# Designing a minibinder for a CopG family transcriptional regulator

The target was a CopG family transcriptional regulator.

Target sequence: MSEPTGKYSITMPRDIAEAAKARSGPSGLSAYVAAAVARQIERDNLNEIIQVAEAEHGPVSDEEIQSARDQLHRARSQQQTQGGANAA

Starting binder: QSHLSKKQMRKLLKLLKIFVEAYHEGGPEALAEVVAEAEKDEDFKEVIDFVAAIVLHFPESYAKKLASQ

Predicted complex (target, then binder):
């Protein structure tokens, strides 16, 4: 079964609409907008889950997030910080 | 060990936030890259299955990417 579609009327700031049209090309503004809205809905759902989890288990700070990112990058490069004394 | 410890739960939250930020900034392709990185790290690897279970409530494309490896 193909996915159903519907027609909806919306208004947008003119400069945003024209930029979206330019990026869409002849294949269409509707597909471009639908993809963008789908991504936003997914972000909203993920953020809601994070908010509920942090309310129960405590917030994760931006510093903790950056430390986790650094750990993932070190695993990729195989740089081992043996002994842990090389910082400062 | 029979359920997530506080340390495991914080690790899960860190991964979830990293995945959401990657998706926000670069879409499914950026998400796939950080998932691949997390699967290589022995610490984060242990909680990836829990993150995948959370993501299964999102569009199928997310769940398929996390479950494909």
């Amino acid at each position: 079964m193909s996915e159903p579609t519907g027609k909806y009327s919306i208004t947008m700031p003119r400069d945003i609409a024209e930029a979206a049209k330019a990026r869409s090309g002849p294949s269409g503004l509707s597909a471009y907008v639908a993809a963008a809205v789908a991504r936003q809905i997914e972000r909203d759902n993920l953020n809601e889950i994070i908010q509920v989890a942090e309310a129960e288990h405590g917030p994760v700070s931006d510093e903790e997030i950056q430390s986790a990112r650094d750990q993932l990058h070190r695993a990729r490069s195989q740089q081992q910080t043996q002994g842990g004394a090389n910082a400062a | 060990q029979s359920h997530l410890s506080k340390k495991q739960m914080r690790k899960l939250l860190k991964l979830l936030k990293i995945f959401v930020e990657a998706y926000h900034e670069g879409g499914p392709e950026a998400l796939a890259e950080v998932v691949a990185e997390a699967e290589k790290d022995e610490d984060f690897k242990e909680v990836i299955d829990f993150v995948a279970a959370i993501v299964l409530h999102f569009p199928e494309s997310y769940a398929k990417k996390l479950a494909s490896q």

All structures and binding outcomes here were predicted in silico, not measured.

## Round 1

My guess from the prediction was that Arg10Met, Lys17Phe and Tyr23Trp together weakened binding. In the binder's first helix, they exchanged two positive charges for hydrophobic side chains and enlarged an aromatic ring. Neither design could be placed reliably on the target, so contacts offered no explanation. The starting design remained the current lead.

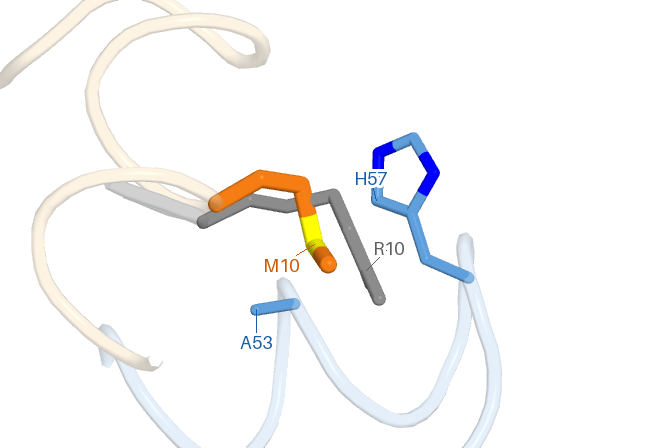
Arg10Met near target Ala53 and His57, with the old binder overlaid on the new pose (old side chain gray, new orange, target residues blue). In every panel, a dashed line is a polar contact in that particular model; the text follows the consensus of the predictions, so the two can differ.

## Round 2

Summary for Leu16Tyr, Val20Ser and His24Met: a predicted setback. Two aliphatic side chains in the binder's first helix became more polar, while a histidine became a flexible, nonpolar methionine. The binding geometry was uncertain before and after, and the replacements were dropped.

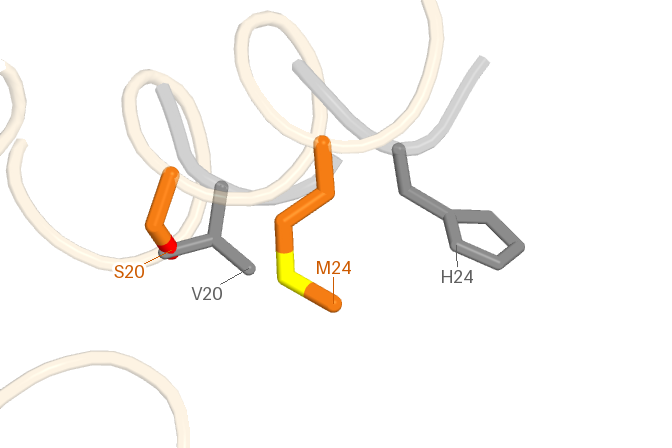
Val20Ser and His24Met, with the old binder overlaid on the new pose and no target residue near enough to draw.

## Round 3

Next to the current lead, the Asp43His, Phe44Leu and Phe58Ile variant was predicted to bind worse. It removed a negative charge and an aromatic ring from the binder's third helix, and another ring from a loop. Without a trustworthy pose the cause stayed unknown, and none was kept.

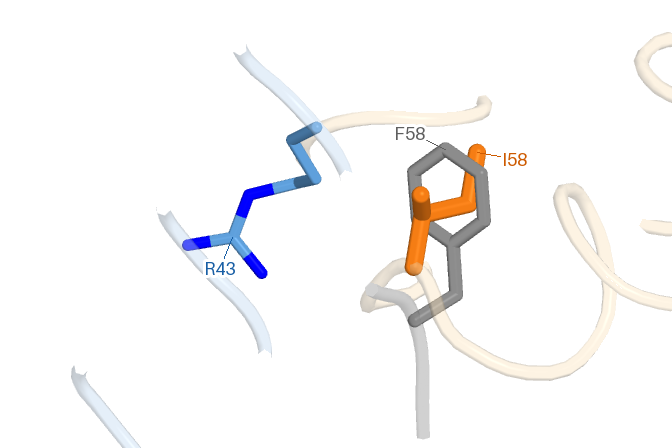
Phe58Ile near target Arg43, with the old binder superimposed on the new pose.

## Round 4

My reading of the model was that Lys17Ser, Tyr23Phe and His24Asp weakened binding. They made the binder's first helix less positive and removed the tyrosine's hydroxyl. There were still no dependable contacts to compare, and the current lead stood.

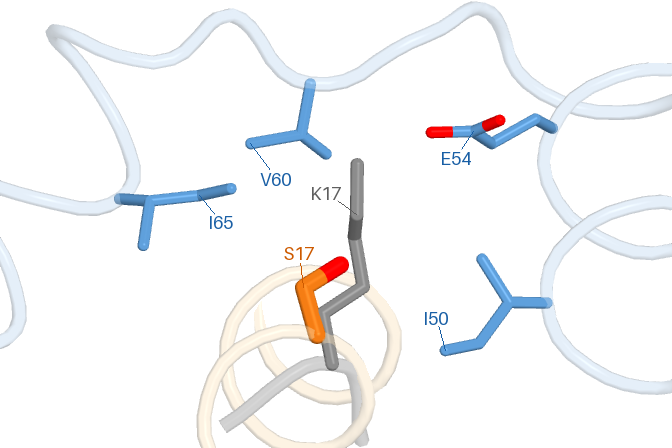
Lys17Ser with target Ile50, Glu54, Val60 and Ile65.

## Round 5

Summary for Lys17Ser, Asp41Asn and Asp43Glu: a computed setback. The binder lost a long basic side chain in helix 1 and a negative charge in a loop, while an acid in helix 3 grew longer. Its placement remained unresolved, and the set was discarded.

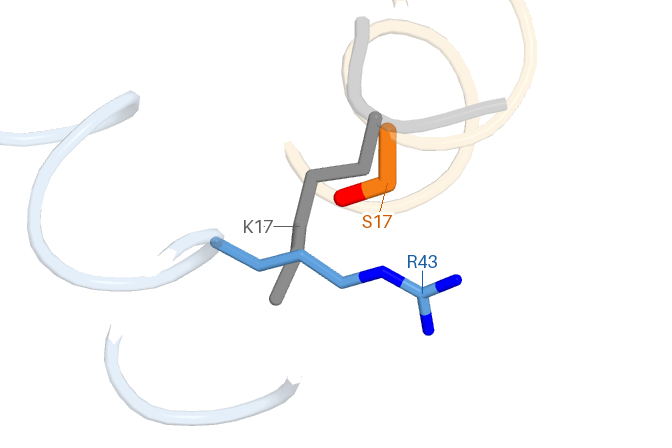
Lys17Ser near target Arg43, with the old binder overlaid on the new pose.

## Round 6

Compared with the current lead, the Glu21Gln, Ala38Val and Asp41Thr variant was expected to bind less well. It neutralized binder acids in helix 1 and a loop, and gave helix 2 a beta-branched residue, which helices generally accept less readily than alanine. No reliable complex showed which change mattered, and none was retained.

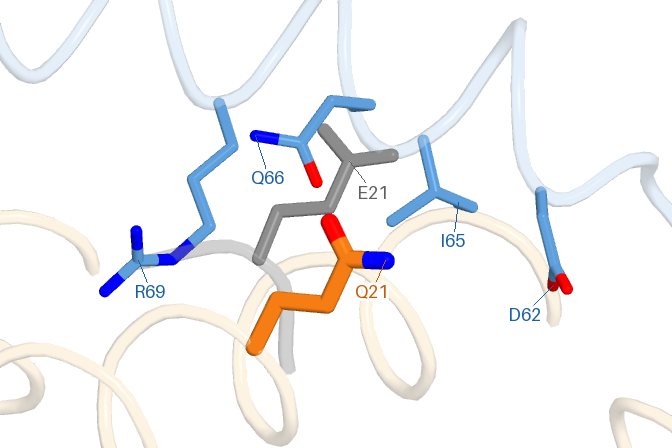
Glu21Gln with target Asp62, Ile65, Gln66 and Arg69, the old binder superimposed on the new pose.

## Round 7

My guess was that Phe58Tyr left predicted binding about unchanged. Adding a hydroxyl to this ring in a binder loop did not settle where the binder sat. Phenylalanine stayed.

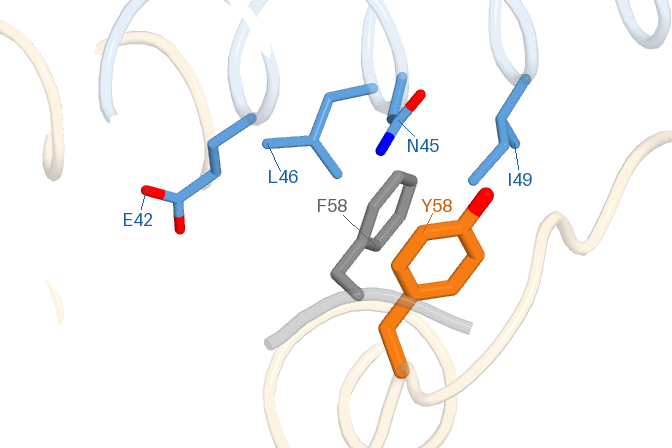
Phe58Tyr with target Glu42, Asn45, Leu46 and Ile49.

## Round 8

Summary for Met9Glu, His24Gln and Ser61Glu: a setback in the model. The binder gained negative charges in helices 1 and 4, and position 24 stayed polar. The pose was again too uncertain to interpret, so the starting design carried on.

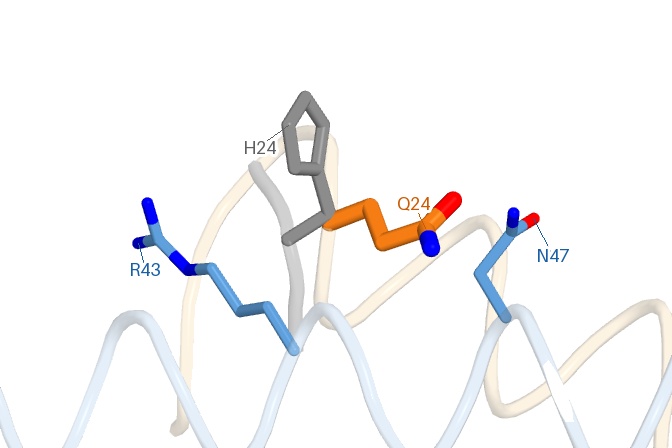
His24Gln with target Arg43 and Asn47.

## Round 9

Next to the current lead, the His24Phe variant was predicted to bind better. Where there had been no reliable placement, Phe24 in the binder's first helix now rested against target Arg39, Glu42, Arg43 and Leu46. A nonpolar ring probably suited the leucine and the hydrocarbon stems of its charged neighbors. Methionine, aspartate and glutamine had been tried here only alongside other replacements, so their own effects were unknown. His24Phe was carried forward.

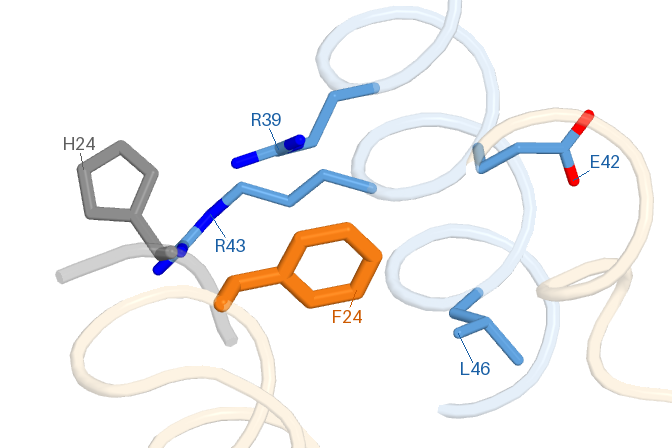
His24Phe with target Arg39, Glu42, Arg43 and Leu46.

## Round 10

My guess from the model was that Lys14Phe, Glu21Gln and Tyr62Val greatly weakened binding. In the binder's first helix, Lys14 had leaned on target Val60 and Glu21 had grazed target Arg69; in its fourth, Tyr62 had met target Ala38. The variant lost its reliable pose. A rigid ring at 14 or a shorter side chain at 62 may have spoiled the fit, but the effects could not be separated. All were dropped.

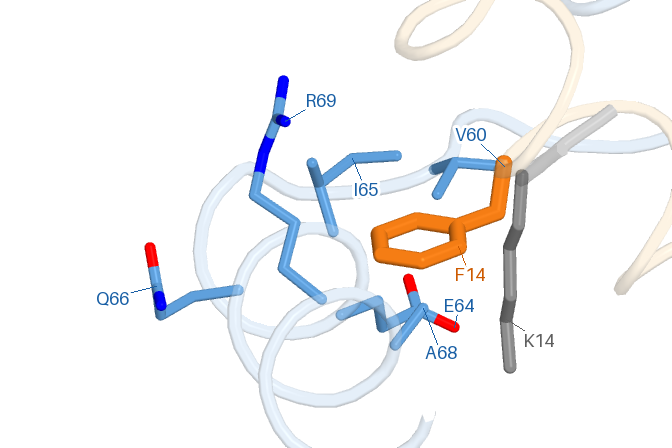
Lys14Phe with target Val60, Glu64, Ile65, Gln66, Ala68 and Arg69, the variant overlaid on the earlier pose.

## Round 11

Summary for Ala38Ile: a large predicted setback. Binder Ala38, in helix 2, had only brushed target Leu72, yet with isoleucine the complex became uncertain. The bulkier, beta-branched side chain may have crowded the target or the binder's own helices, since a light contact need not mean spare room. Alanine was kept.

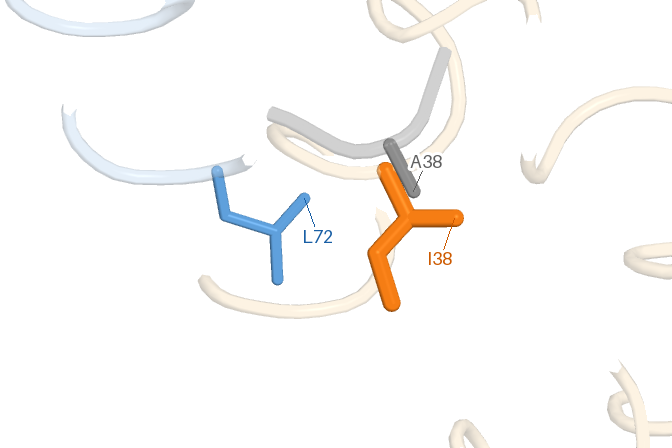
Ala38Ile beside target Leu72.

## Round 12

Against the current lead, the Lys40Ala, Ala63Leu and Ala67Lys variant was computed to bind better. None of these binder positions had touched the target consistently. Now Ala40 in helix 2 sat against target Ala75 and Gln79. In helix 4, Leu63 reached target Asn45, Glu48 and Ile49, while Lys67 lay against target Glu48 and formed a salt bridge with it.

Binder Asp41, Pro59 and Tyr62 also gained contacts with target Ala75, Leu46 and Ile49, respectively. Binder Glu37 lost its salt bridge to target Arg76, and binder Phe58 its contact with target Leu46. Broader packing and a new charge pair plausibly outweighed those losses, though no single replacement could be credited. All three were carried forward.

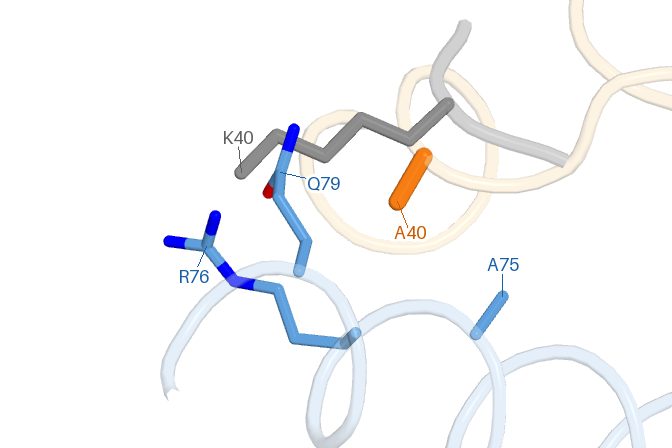
Lys40Ala with target Ala75, Arg76 and Gln79.

## Round 13

My reading was that Glu46Pro, Val55Ile and Glu60Lys left modelled binding roughly unchanged. In binder helix 3, position 46 had no lasting target contact either way, and Ile55 skimmed only target Leu46 where valine had also skimmed Glu42. In helix 4, Lys60 lost the glutamate's faint contact with target Asn45.

Binder Phe58 took over from Tyr62 against target Ile49, and binder Leu63 left target Asn45 and Glu48. The rearrangement brought no clear benefit, so the current lead stayed.

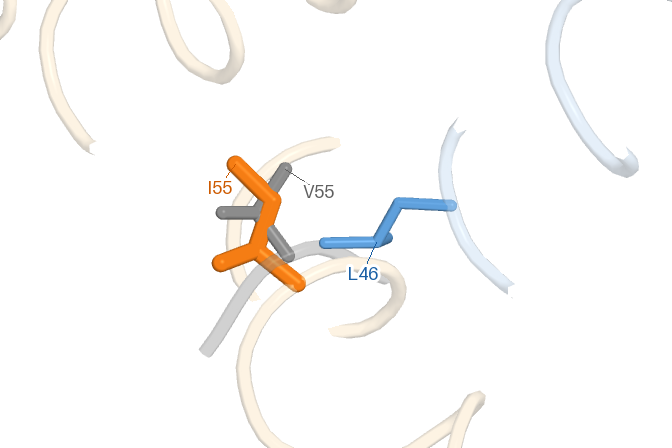
Val55Ile beside target Leu46.

## Round 14

Summary for Leu16Pro, Asp41Gln and Leu63Phe: a large computed setback. Binder Leu16 had contacted target Ile50, and binder Leu63 target Asn45, Glu48 and Ile49. Asp41, in a binder loop, had hydrogen-bonded to target Gln71 and nestled against it, Leu72 and Ala75. No dependable pose survived. Proline within helix 1 was a natural suspect because it interrupts helical hydrogen bonding, but either larger side chain could also have contributed. The set was rejected.

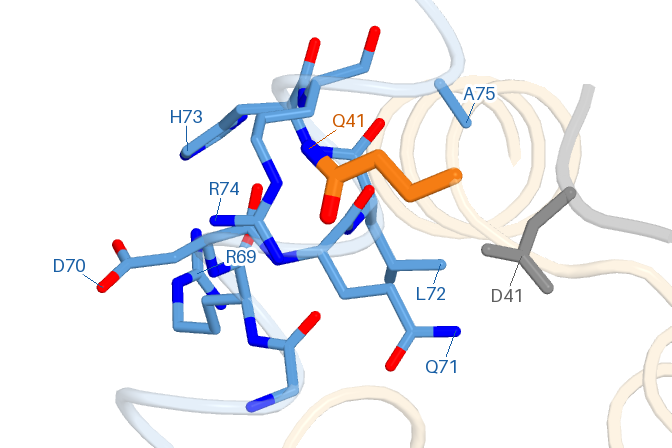
Asp41Gln with target residues Ala68 through Ala75, the variant superimposed on the earlier pose.

## Round 15

Next to the current lead, the Lys11Leu, Ala52Leu and Val55Ile variant was predicted to bind better. In binder helix 3, Ile55 settled against target Leu46, where valine had made only glancing contact with that residue and Glu42. Binder positions 11 (helix 1) and 52 (helix 3) had no persistent target contact before or after, and binder Asp41 lost its contact with target Leu72.

Isoleucine's extra carbon may have improved hydrophobic packing, but the same replacement had only skimmed the target in round 13. The new leucines might therefore have helped indirectly, through the binder's fold. All three were carried forward.

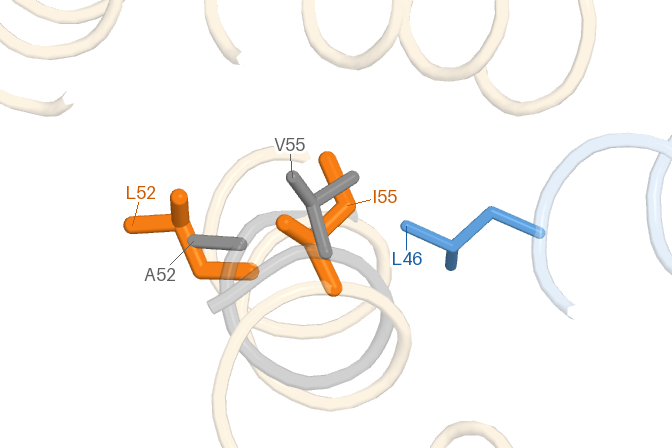
Val55Ile and Ala52Leu with target Leu46.

## Round 16

My guess from the prediction was that Met9His, Arg10Leu and Pro59Ala weakened binding. In binder helix 1, Arg10 had hydrogen-bonded to the backbone of target His57, Gly58 and Pro59 and formed a salt bridge with target Glu64. Leucine could do neither and simply rested on target His57, while His9 lost the methionine's contact with that residue. In binder helix 4, Ala59 met target Glu42 instead of Leu46.

Elsewhere, binder Lys14 replaced Ile18 against target Ile65, binder Phe58 replaced Tyr62 against target Ile49, and binder Ile55 left target Leu46. Losing the arginine's polar network was a plausible cause, though not an isolated one. None was kept.

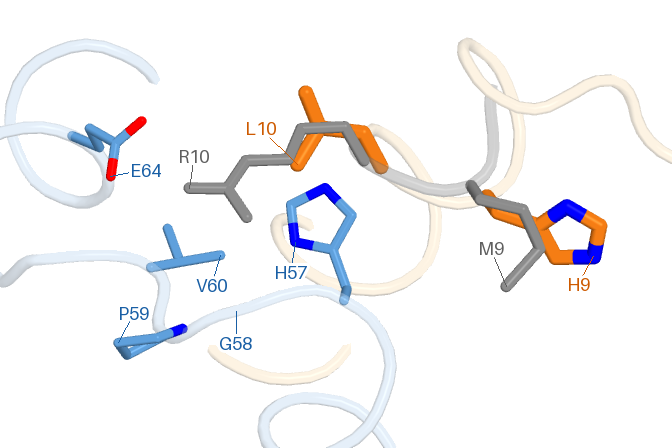
Arg10Leu and Met9His with target His57, Gly58, Pro59, Val60 and Glu64.

## Round 17

Summary for Leu13Arg: a large predicted setback. Leu13, in binder helix 1, had fitted against target Ala53, Glu54 and Val60. Arginine instead contacted target His57 and Val60 and hydrogen-bonded to the backbone of Gly58, while binder Arg10 lost its hydrogen bonds to the target backbone. The long, charged newcomer apparently gave up a good nonpolar fit and competed with its neighbor for the same loop. Leucine was retained.

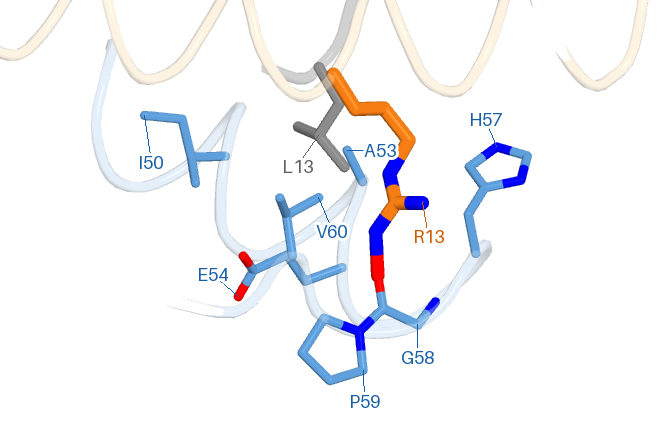
Leu13Arg with target Ile50, Ala53, Glu54, His57, Gly58, Pro59 and Val60.

## The final design

The best design came from round 15 and was predicted to bind far better than the start, with a confidently modelled interface. It carried Lys11Leu, His24Phe, Lys40Ala, Ala52Leu, Val55Ile, Ala63Leu and Ala67Lys.

Final binder: QSHLSKKQMRLLLKLLKIFVEAYFEGGPEALAEVVAEAEADEDFKEVIDFVLAIILHFPESYLKKLKSQ

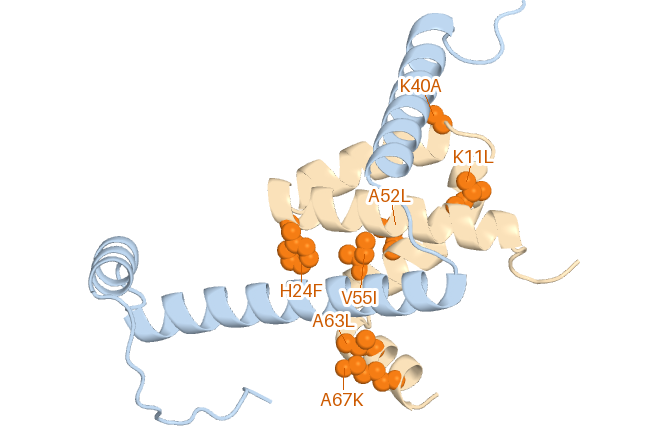
The whole final complex, with the target pale blue, the binder pale orange and side chains that differ from the start as orange spheres.

## What the target wanted from a binder

The predictions favored nonpolar cover for target Leu46, Ile49 and Ile50. Binder Phe24 was the best-supported choice, as the only replacement shown to help by itself. Binder Leu16, Val20, Ile54, Ile55, Pro59, Tyr62 and Leu63 completed that surface, with a positive Lys67 alongside pairing with target Glu48.

Around the target loop from Gly58 to Val60, they favored leucine at binder position 13 between long basic side chains. Binder Arg10 and Lys17 each hydrogen-bonded to the target backbone, and paired with target Glu64 and Glu54, respectively. Binder Met9 and Lys14 added packing nearby.

Along the target helix from Ile65 to Gln79, the favored design used hydrophobic Ile18 and Phe44 and small alanines at 38 and 40. Binder Glu37 and Asp41 supplied hydrogen bonds to target His73 and Gln71, respectively.

The predictions argued most directly against arginine at binder position 13 and bulky isoleucine at 38. Less certainly, because these replacements came in groups, they discouraged removing binder Arg10, putting proline in helix 1, placing a ring at position 14 or shrinking Tyr62.